# A nanobody against a dinitrogenase iron-molybdenum cofactor biosynthesis protein

The surface this nanobody covers on its target, a bacterial dinitrogenase iron-molybdenum cofactor biosynthesis protein, comprises several strands, the end of a helix and the neighboring loops. All structures and binding outcomes described here come from computation, and none from measurement.

Target sequence: MIVAIATTGDSLNSACDPRFGRAENFLLIDSETDNIIDTIKNPNVSAGGGAGINTSQMLANRGVNVVIAGAVGPNSFGVLREANIAMYSSAGFSTVKEAYEAFKSGKLQQITNPGGAGRFH

Starting nanobody: QVQLVESGGGLVQAEGSLRLSCLVSGDVFRIGFIGWYRQAPGKQREFVARIYSEGSTKYADSVRGRFTISKDNSKKTLYLQMGSLQPEDTAVYYCRLQARRTYWGQGTQVTVSS

Structure prediction before any mutation:
Amino acid sequence: MIVAIATTGDSLNSACDPRFGRAENFLLIDSETDNIIDTIKNPNVSAGGGAGINTSQMLANRGVNVVIAGAVGPNSFGVLREANIAMYSSAGFSTVKEAYEAFKSGKLQQITNPGGAGRFH
Amino acid sequence: QVQLVESGGGLVQAEGSLRLSCLVSGDVFRIGFIGWYRQAPGKQREFVARIYSEGSTKYADSVRGRFTISKDNSKKTLYLQMGSLQPEDTAVYYCRLQARRTYWGQGTQVTVSS
Repeated sequence: MIVAIATTGDSLNSACDPRFGRAENFLLIDSETDNIIDTIKNPNVSAGGGAGINTSQMLANRGVNVVIAGAVGPNSFGVLREANIAMYSSAGFSTVKEAYEAFKSGKLQQITNPGGAGRFH
Repeated sequence: QVQLVESGGGLVQAEGSLRLSCLVSGDVFRIGFIGWYRQAPGKQREFVARIYSEGSTKYADSVRGRFTISKDNSKKTLYLQMGSLQPEDTAVYYCRLQARRTYWGQGTQVTVSS
């Protein structure tokens, strides 16, 4: 699977970005090798509107299967679900590495509801 | 049923060239990227090159400038043009398709003799 993690930097030790649509970067990790395969600088950080939709479409076009972010708005949720992209909250985890390891061990809270913040964790 | 079939491997002398092909068959929905990986004996499988659906490319540092990835959408075929081959390029080369699922080919052997 290709896992995209919203982050403020470009490494496993970088902080998770609590945003999705306007997250600074996405770190793409191949869960079969645990290697970073790409870092995407998000062009939607300063978008006037539609940032969540545009970011969702960008990740779908990059072969992403899983998104880990702090929150996912209702429009982003819809696009990600249509693309069969599973969504998880990074809440409670400070670094990309911590969030990724929690995802692999099944400890991240899945975001299953549109129209609000994902479940607390 | 999605299948990836690599071809074009073989024995080549150092500094030589080889062109690999990967034929994609079956119904593939929402392709993100397609690429090449390789595995030498006793080593982990490593990234070589990929091309995203919008056409942008990425290369491993060890092959940049020597290898060129390309695709022909009408023939559903991915290519890897390998130039200036060295013995350390010896490996099984795998085609990978990343879509809603990950698909792997069976691999093709490339052997570079000195």

Numbering is sequential along each chain and follows no antibody scheme. Each round mutates the parent, the best nanobody so far, and is compared with it.

At the outset, the binder's Phe33 in CDR1 rests on target Ile2 and Ile37. In CDR2, Tyr52 and Lys58 engage target Asp38, while Glu54 pairs with target Arg62. In CDR3, Arg96 forms a salt bridge with target Asp30.

## CDR3 near the target's Ile2, and the CDR2 rim

Round 1 introduces K58Y+Q98L, and predicted binding is reduced. In the parent, Lys58 makes a salt bridge with target Asp38, and Gln98 lies against target Ile2 while hydrogen bonding to Asn65 and the Gly63 backbone. Tyrosine lacks the charge and leucine the polar groups, so either could be responsible. The mutant has no reliable modelled pose, and the parent stays.

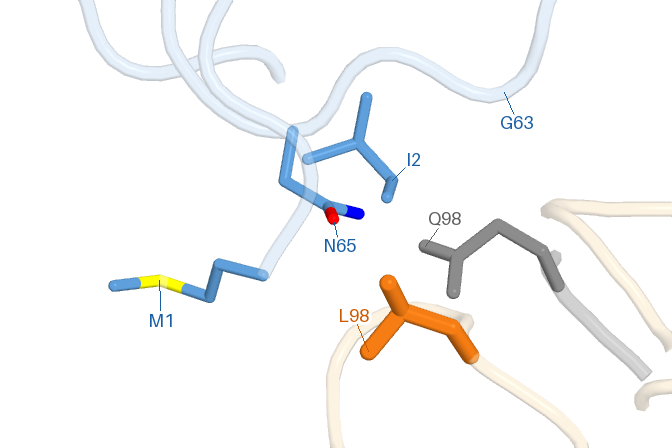
Q98L near target Met1, Ile2, Gly63 and Asn65, with the old side chain gray, the new one orange and target residues blue. These views use one predicted model apiece and draw its polar contacts as dashes; the text counts only contacts that most of the models share.

In round 2, E54D+A99G is favored by the calculation and becomes the parent. The shorter Asp54 preserves the salt bridge with target Arg62. Ala99 only grazed target Gly63 and Asn65, whereas Gly99 hydrogen bonds to Asn65 through its backbone, perhaps helped by glycine's flexibility. Binder Arg30 gains a hydrogen bond to the target's Ala83 backbone, and Gln98 loses its bond to Gly63. Neither mutation can be credited separately.

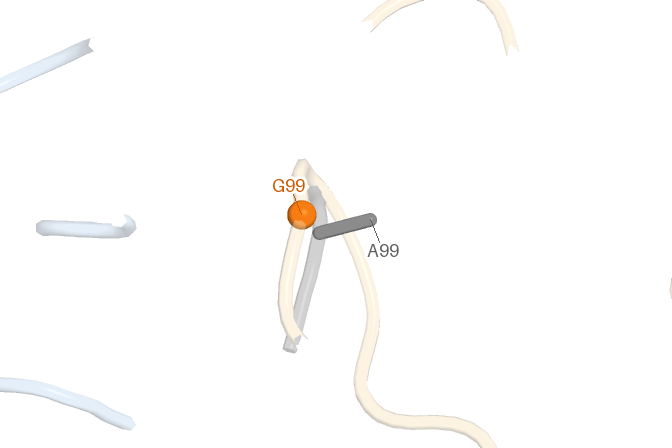
The A99G site, with no target residue near enough to be drawn.

S56A+Q98F, in round 3, improves predicted binding and is carried forward. Position 56 in CDR2 skims target Arg62 before and after. Phe98 gives up glutamine's hydrogen bond to target Asn65 and settles against both Ile2 and Ile37, a plausible match of aromatic ring to nonpolar surface. The pose also shifts: binder Arg100 forms a backbone hydrogen bond with target Met1, while Gly99 loses its bond to Asn65. The gain belongs to the pair.

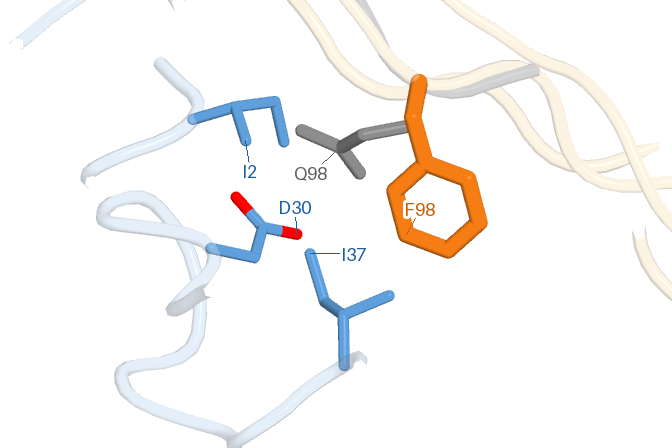
Q98F beside target Ile2, Asp30 and Ile37, with the old binder laid onto the new pose.

Round 4 makes F98L alone, which is predicted to be very damaging and is discarded. Leucine reaches target Ile2 but not Ile37, and the binder's Phe33 also loses its hold on Ile2. Hydrophobicity alone seems insufficient: the ring apparently provides the reach to cover both isoleucines.

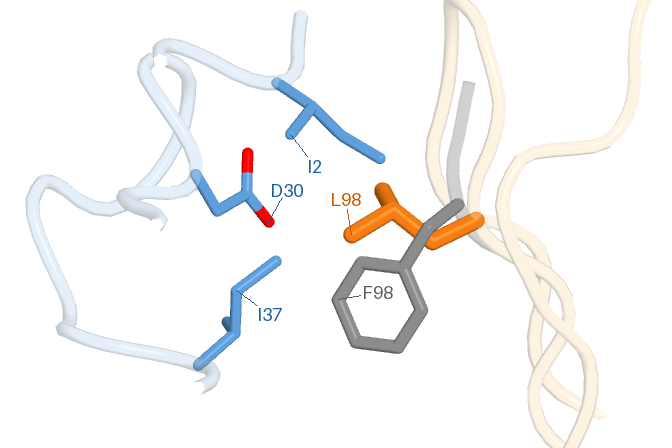
F98L with target Ile2, Asp30 and Ile37.

## CDR2 between the target's Asp38 and Arg62

With Y52F+S53G in round 5, predicted binding is reduced, so the parent is kept. Tyr52 lay against target Arg62 and hydrogen bonded to Asp38. Phenylalanine packs against Arg62 and Leu28 but has no hydroxyl for the aspartate. Gly53, like the serine before it, bonds to the target's Asn61 backbone, now through its own main chain. Binder Arg50 loses its contacts with target Ile37.

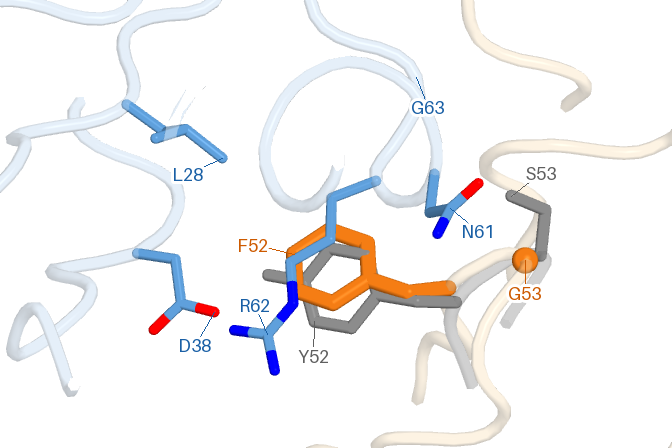
Y52F+S53G among target Leu28, Asp38, Asn61, Arg62 and Gly63.

Round 6 takes Y52F by itself, and the calculation strongly disfavors it. No dependable pose emerges, and the mutation is dropped. Since only the hydroxyl is removed, its hydrogen bond to target Asp38 is probably an important anchor.

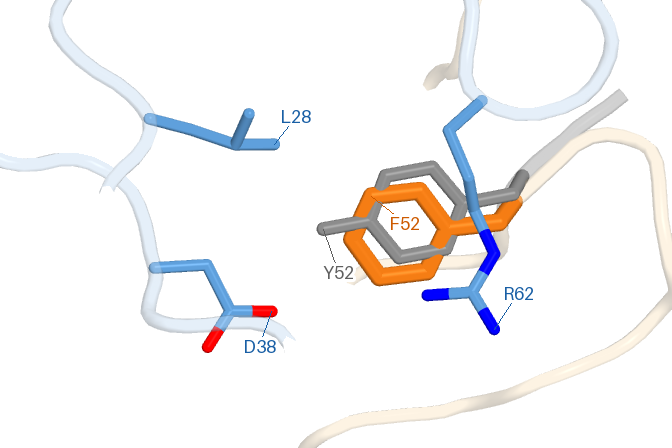
Y52F with target Leu28, Asp38 and Arg62.

Round 7 takes S53G by itself, which is predicted to stabilize the complex and enters the parent. The link to the target's Asn61 backbone persists as a bond between main chains. Glycine may let the loop adopt that geometry more easily, although the contacts reveal little else. The loss in round 5 therefore points to Y52F.

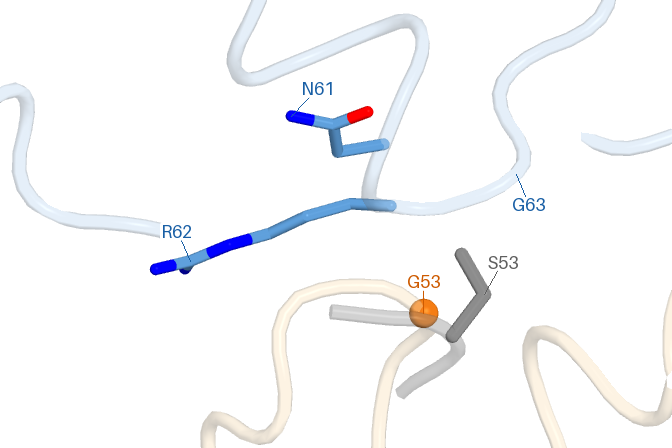
S53G beside target Asn61, Arg62 and Gly63.

## CDR1, the aromatic positions and the target's acidic patch

In round 8, F29S+T102S is predicted to be advantageous and is adopted. Position 29 in CDR1 has no lasting target contact with either side chain. In CDR3, Ser102 retains threonine's hydrogen bonds to target Asp30 and Glu32, including a backbone bond to the latter. Binder Lys58 gains a hydrogen bond to the target's Thr39 backbone, but the contacts at the mutated sites do not explain the improvement.

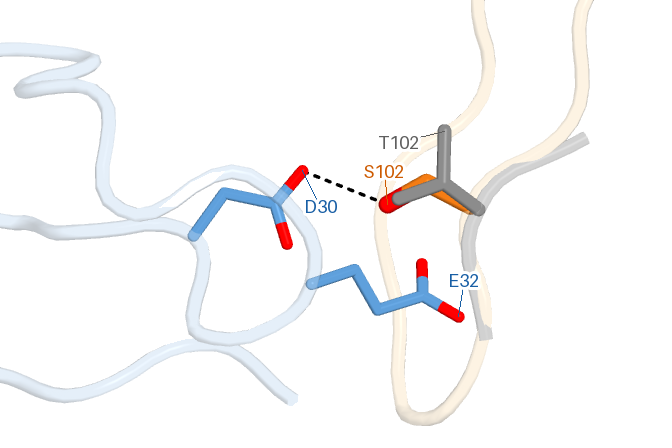
T102S facing target Asp30 and Glu32.

G32M+Y52S follows in round 9 and sharply reduces predicted binding, leaving the parent in place. Binder Gly32 sat just within reach of target Arg62 and Gly63, where methionine may be too bulky. Serine at 52 lacks the ring that lay on target Leu28 and Arg62, and is probably too short to reach Asp38. Without a reliable pose, both explanations remain tentative.

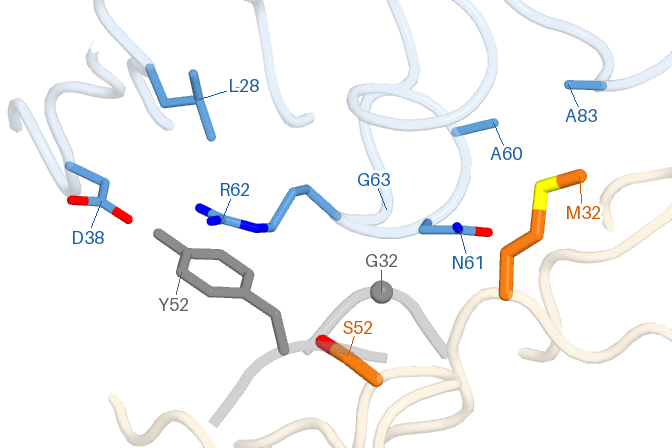
G32M+Y52S near target Leu28, Asp38, Ala60, Asn61, Arg62, Gly63 and Ala83.

Round 10 combines R96H+G99Y, which is predicted to be very harmful and is set aside. Histidine, shorter and mostly neutral, is unlikely to reproduce Arg96's salt bridge with target Asp30. Tyrosine adds bulk where Gly99 brushed target Met1, Ile2 and Asn65. The model finds no convincing placement, and the two effects cannot be separated.

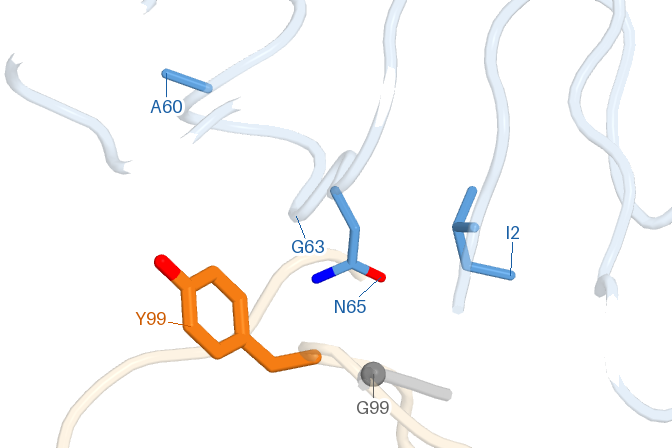
G99Y near target Ile2, Ala60, Gly63 and Asn65.

In round 11, R30M+G32D is disfavored by the calculation and is not retained. Binder Arg30 only grazed target Asn84, and methionine makes no stable contact. Asp32 lightly touches the target from Ala60 to Gly63 without forming a salt bridge to Arg62. An unpaired charge beside this helix end may be costly, though R30M could also contribute.

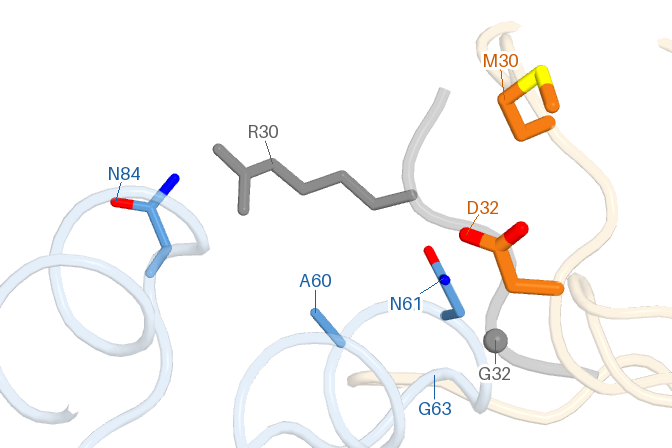
R30M+G32D near target Ala60, Asn61, Gly63 and Asn84.

Predicted binding falls steeply with Y52E+F98S in round 12, and the parent stands. The pair removes the ring on target Leu28 and Arg62 along with the ring on Ile2 and Ile37. Glutamate would also bring a negative charge near target Asp38, though the pose is too uncertain to confirm repulsion.

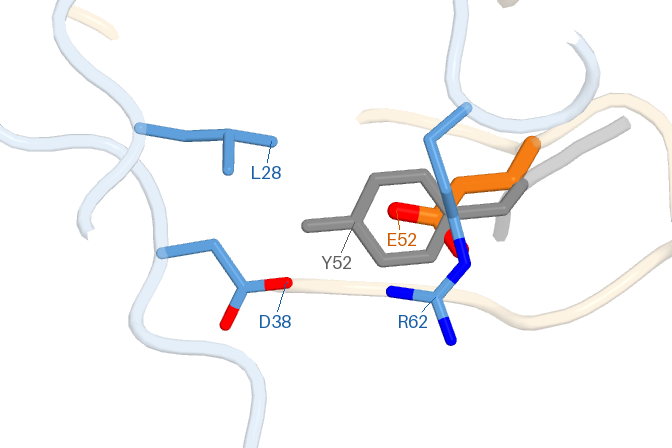
Y52E with target Leu28, Asp38 and Arg62.

Round 13, R30Q+S102Y, is predicted to destabilize the complex markedly and is rejected. Gln30 loses arginine's faint contact with target Asn84. Tyr102 packs against target Ile2, Asp30 and Glu32 and hydrogen bonds to Asp30 and the Met1 backbone, but serine's bonds to Glu32 disappear. Binder Arg100 also loses its backbone bond to Met1, and Tyr52 leaves target Leu28. The larger residue may gain its contacts at the expense of the overall fit.

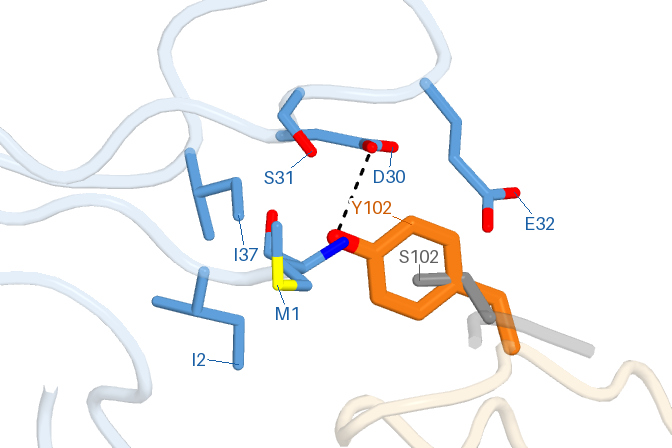
S102Y among target Met1, Ile2, Asp30, Ser31, Glu32 and Ile37.

The calculation strongly disfavors G99R+S102R in round 14, and the parent is unchanged. Arg102 replaces serine's hydrogen bonds with salt bridges to target Asp30 and Glu32, and Arg99 makes a backbone bond to target Asn65, which glycine only brushed. However, CDR2 loses contacts with target Leu28, Ile37 and Thr39. Complementary charge apparently fails to offset the disturbance from the long side chains.

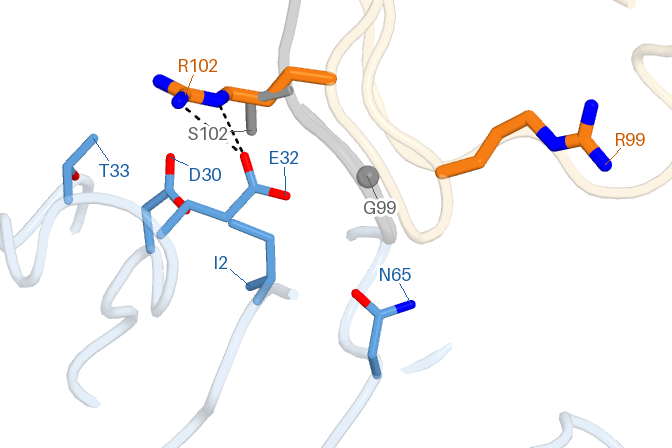
G99R+S102R near target Ile2, Asp30, Glu32, Thr33 and Asn65.

R30Y+F98E, in round 15, is predicted to be highly damaging and is abandoned. Tyr30 finds no steady partner in place of target Asn84. Glu98 forfeits the packing on target Ile2 and Ile37 and approaches the like-charged Asp30, a likely source of the penalty. Binder Arg50 also loses its salt bridge with target Asp38.

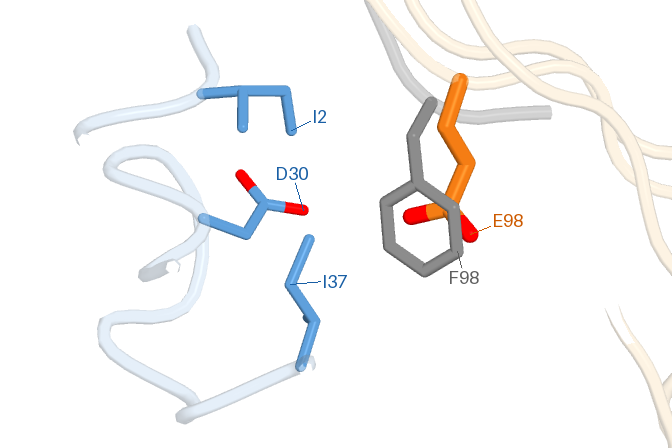
F98E with target Ile2, Asp30 and Ile37.

## The binder's positions 52 and 98 and their neighbors

Round 16 pairs R30Y+Y52F, and predicted binding is greatly reduced, so neither is kept. Position 30 trades a glancing contact with target Asn84 for one with Asn61. Phe52 still covers target Leu28 and Arg62 but cannot bond to Asp38, and binder Arg50 again lets go of target Ile37. This agrees with the cost of removing the hydroxyl in round 6.

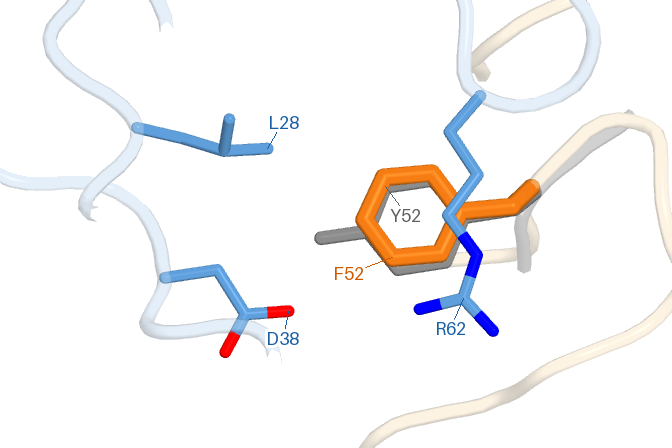
Y52F beside target Leu28, Asp38 and Arg62.

In round 17, Y52F+A56S is predicted to be severely harmful, and the parent remains. The restored Ser56, like alanine, merely skims target Arg62. Phe52 keeps Arg62 but loses both Leu28 and the bond to Asp38. A hydroxyl at 56 does not appear to replace the one at 52.

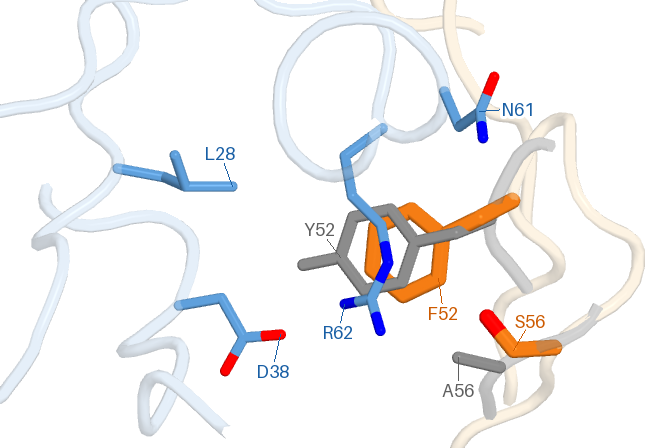
Y52F+A56S near target Leu28, Asp38, Asn61 and Arg62.

Round 18 introduces F98W, which is predicted to destabilize the complex substantially and is not adopted. Tryptophan contacts target Ile2 and Ile37 as phenylalanine did, but binder Ser102 loses a hydrogen bond to target Glu32. The larger ring may displace the neighboring part of CDR3. Together with F98L, this suggests a narrow preference in size and shape.

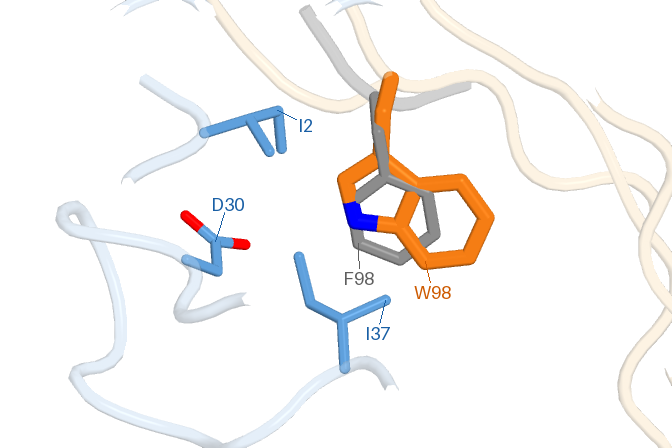
F98W against target Ile2, Asp30 and Ile37.

## The interface as a whole

The best design is the parent from round 8, carrying F29S+S53G+E54D+S56A+Q98F+A99G+T102S. Its predicted binding is greatly improved over the start, and its interface is modelled with confidence.

Final nanobody: QVQLVESGGGLVQAEGSLRLSCLVSGDVSRIGFIGWYRQAPGKQREFVARIYGDGATKYADSVRGRFTISKDNSKKTLYLQMGSLQPEDTAVYYCRLFGRRSYWGQGTQVTVSS

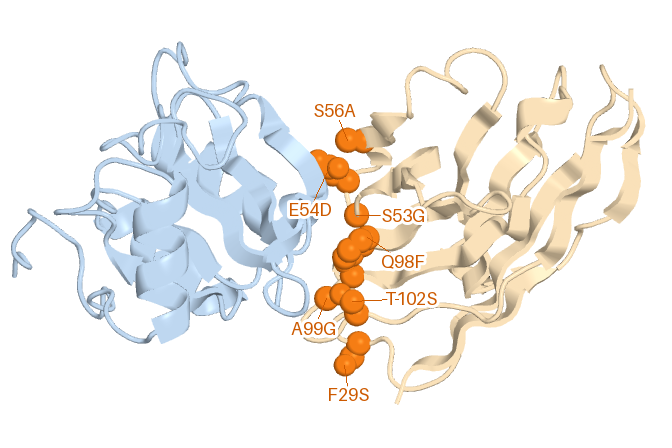
The final complex, with the target pale blue, the binder pale orange and side chains that differ from the start as orange spheres.

The predictions favor a binder that covers target Ile2 and Ile37 with Phe33 and Phe98, and that places Tyr52 against target Leu28 and Arg62 with its hydroxyl on Asp38. Around these rings, the preferred design matches charges: Arg50 and Lys58 to target Asp38, Asp54 to target Arg62, and Arg96 to target Asp30. Glycine suits binder position 53 beside the target's Asn61 backbone, and a small hydroxyl side chain at 102 suits target Asp30 and Glu32.

The calculations argue most clearly against removing the hydroxyl at binder position 52 or replacing Phe98 with leucine or tryptophan. On the weaker evidence of paired mutations, they also discourage an acid at 52 or 98 and larger side chains at 32, 99 and 102, even when these add contacts.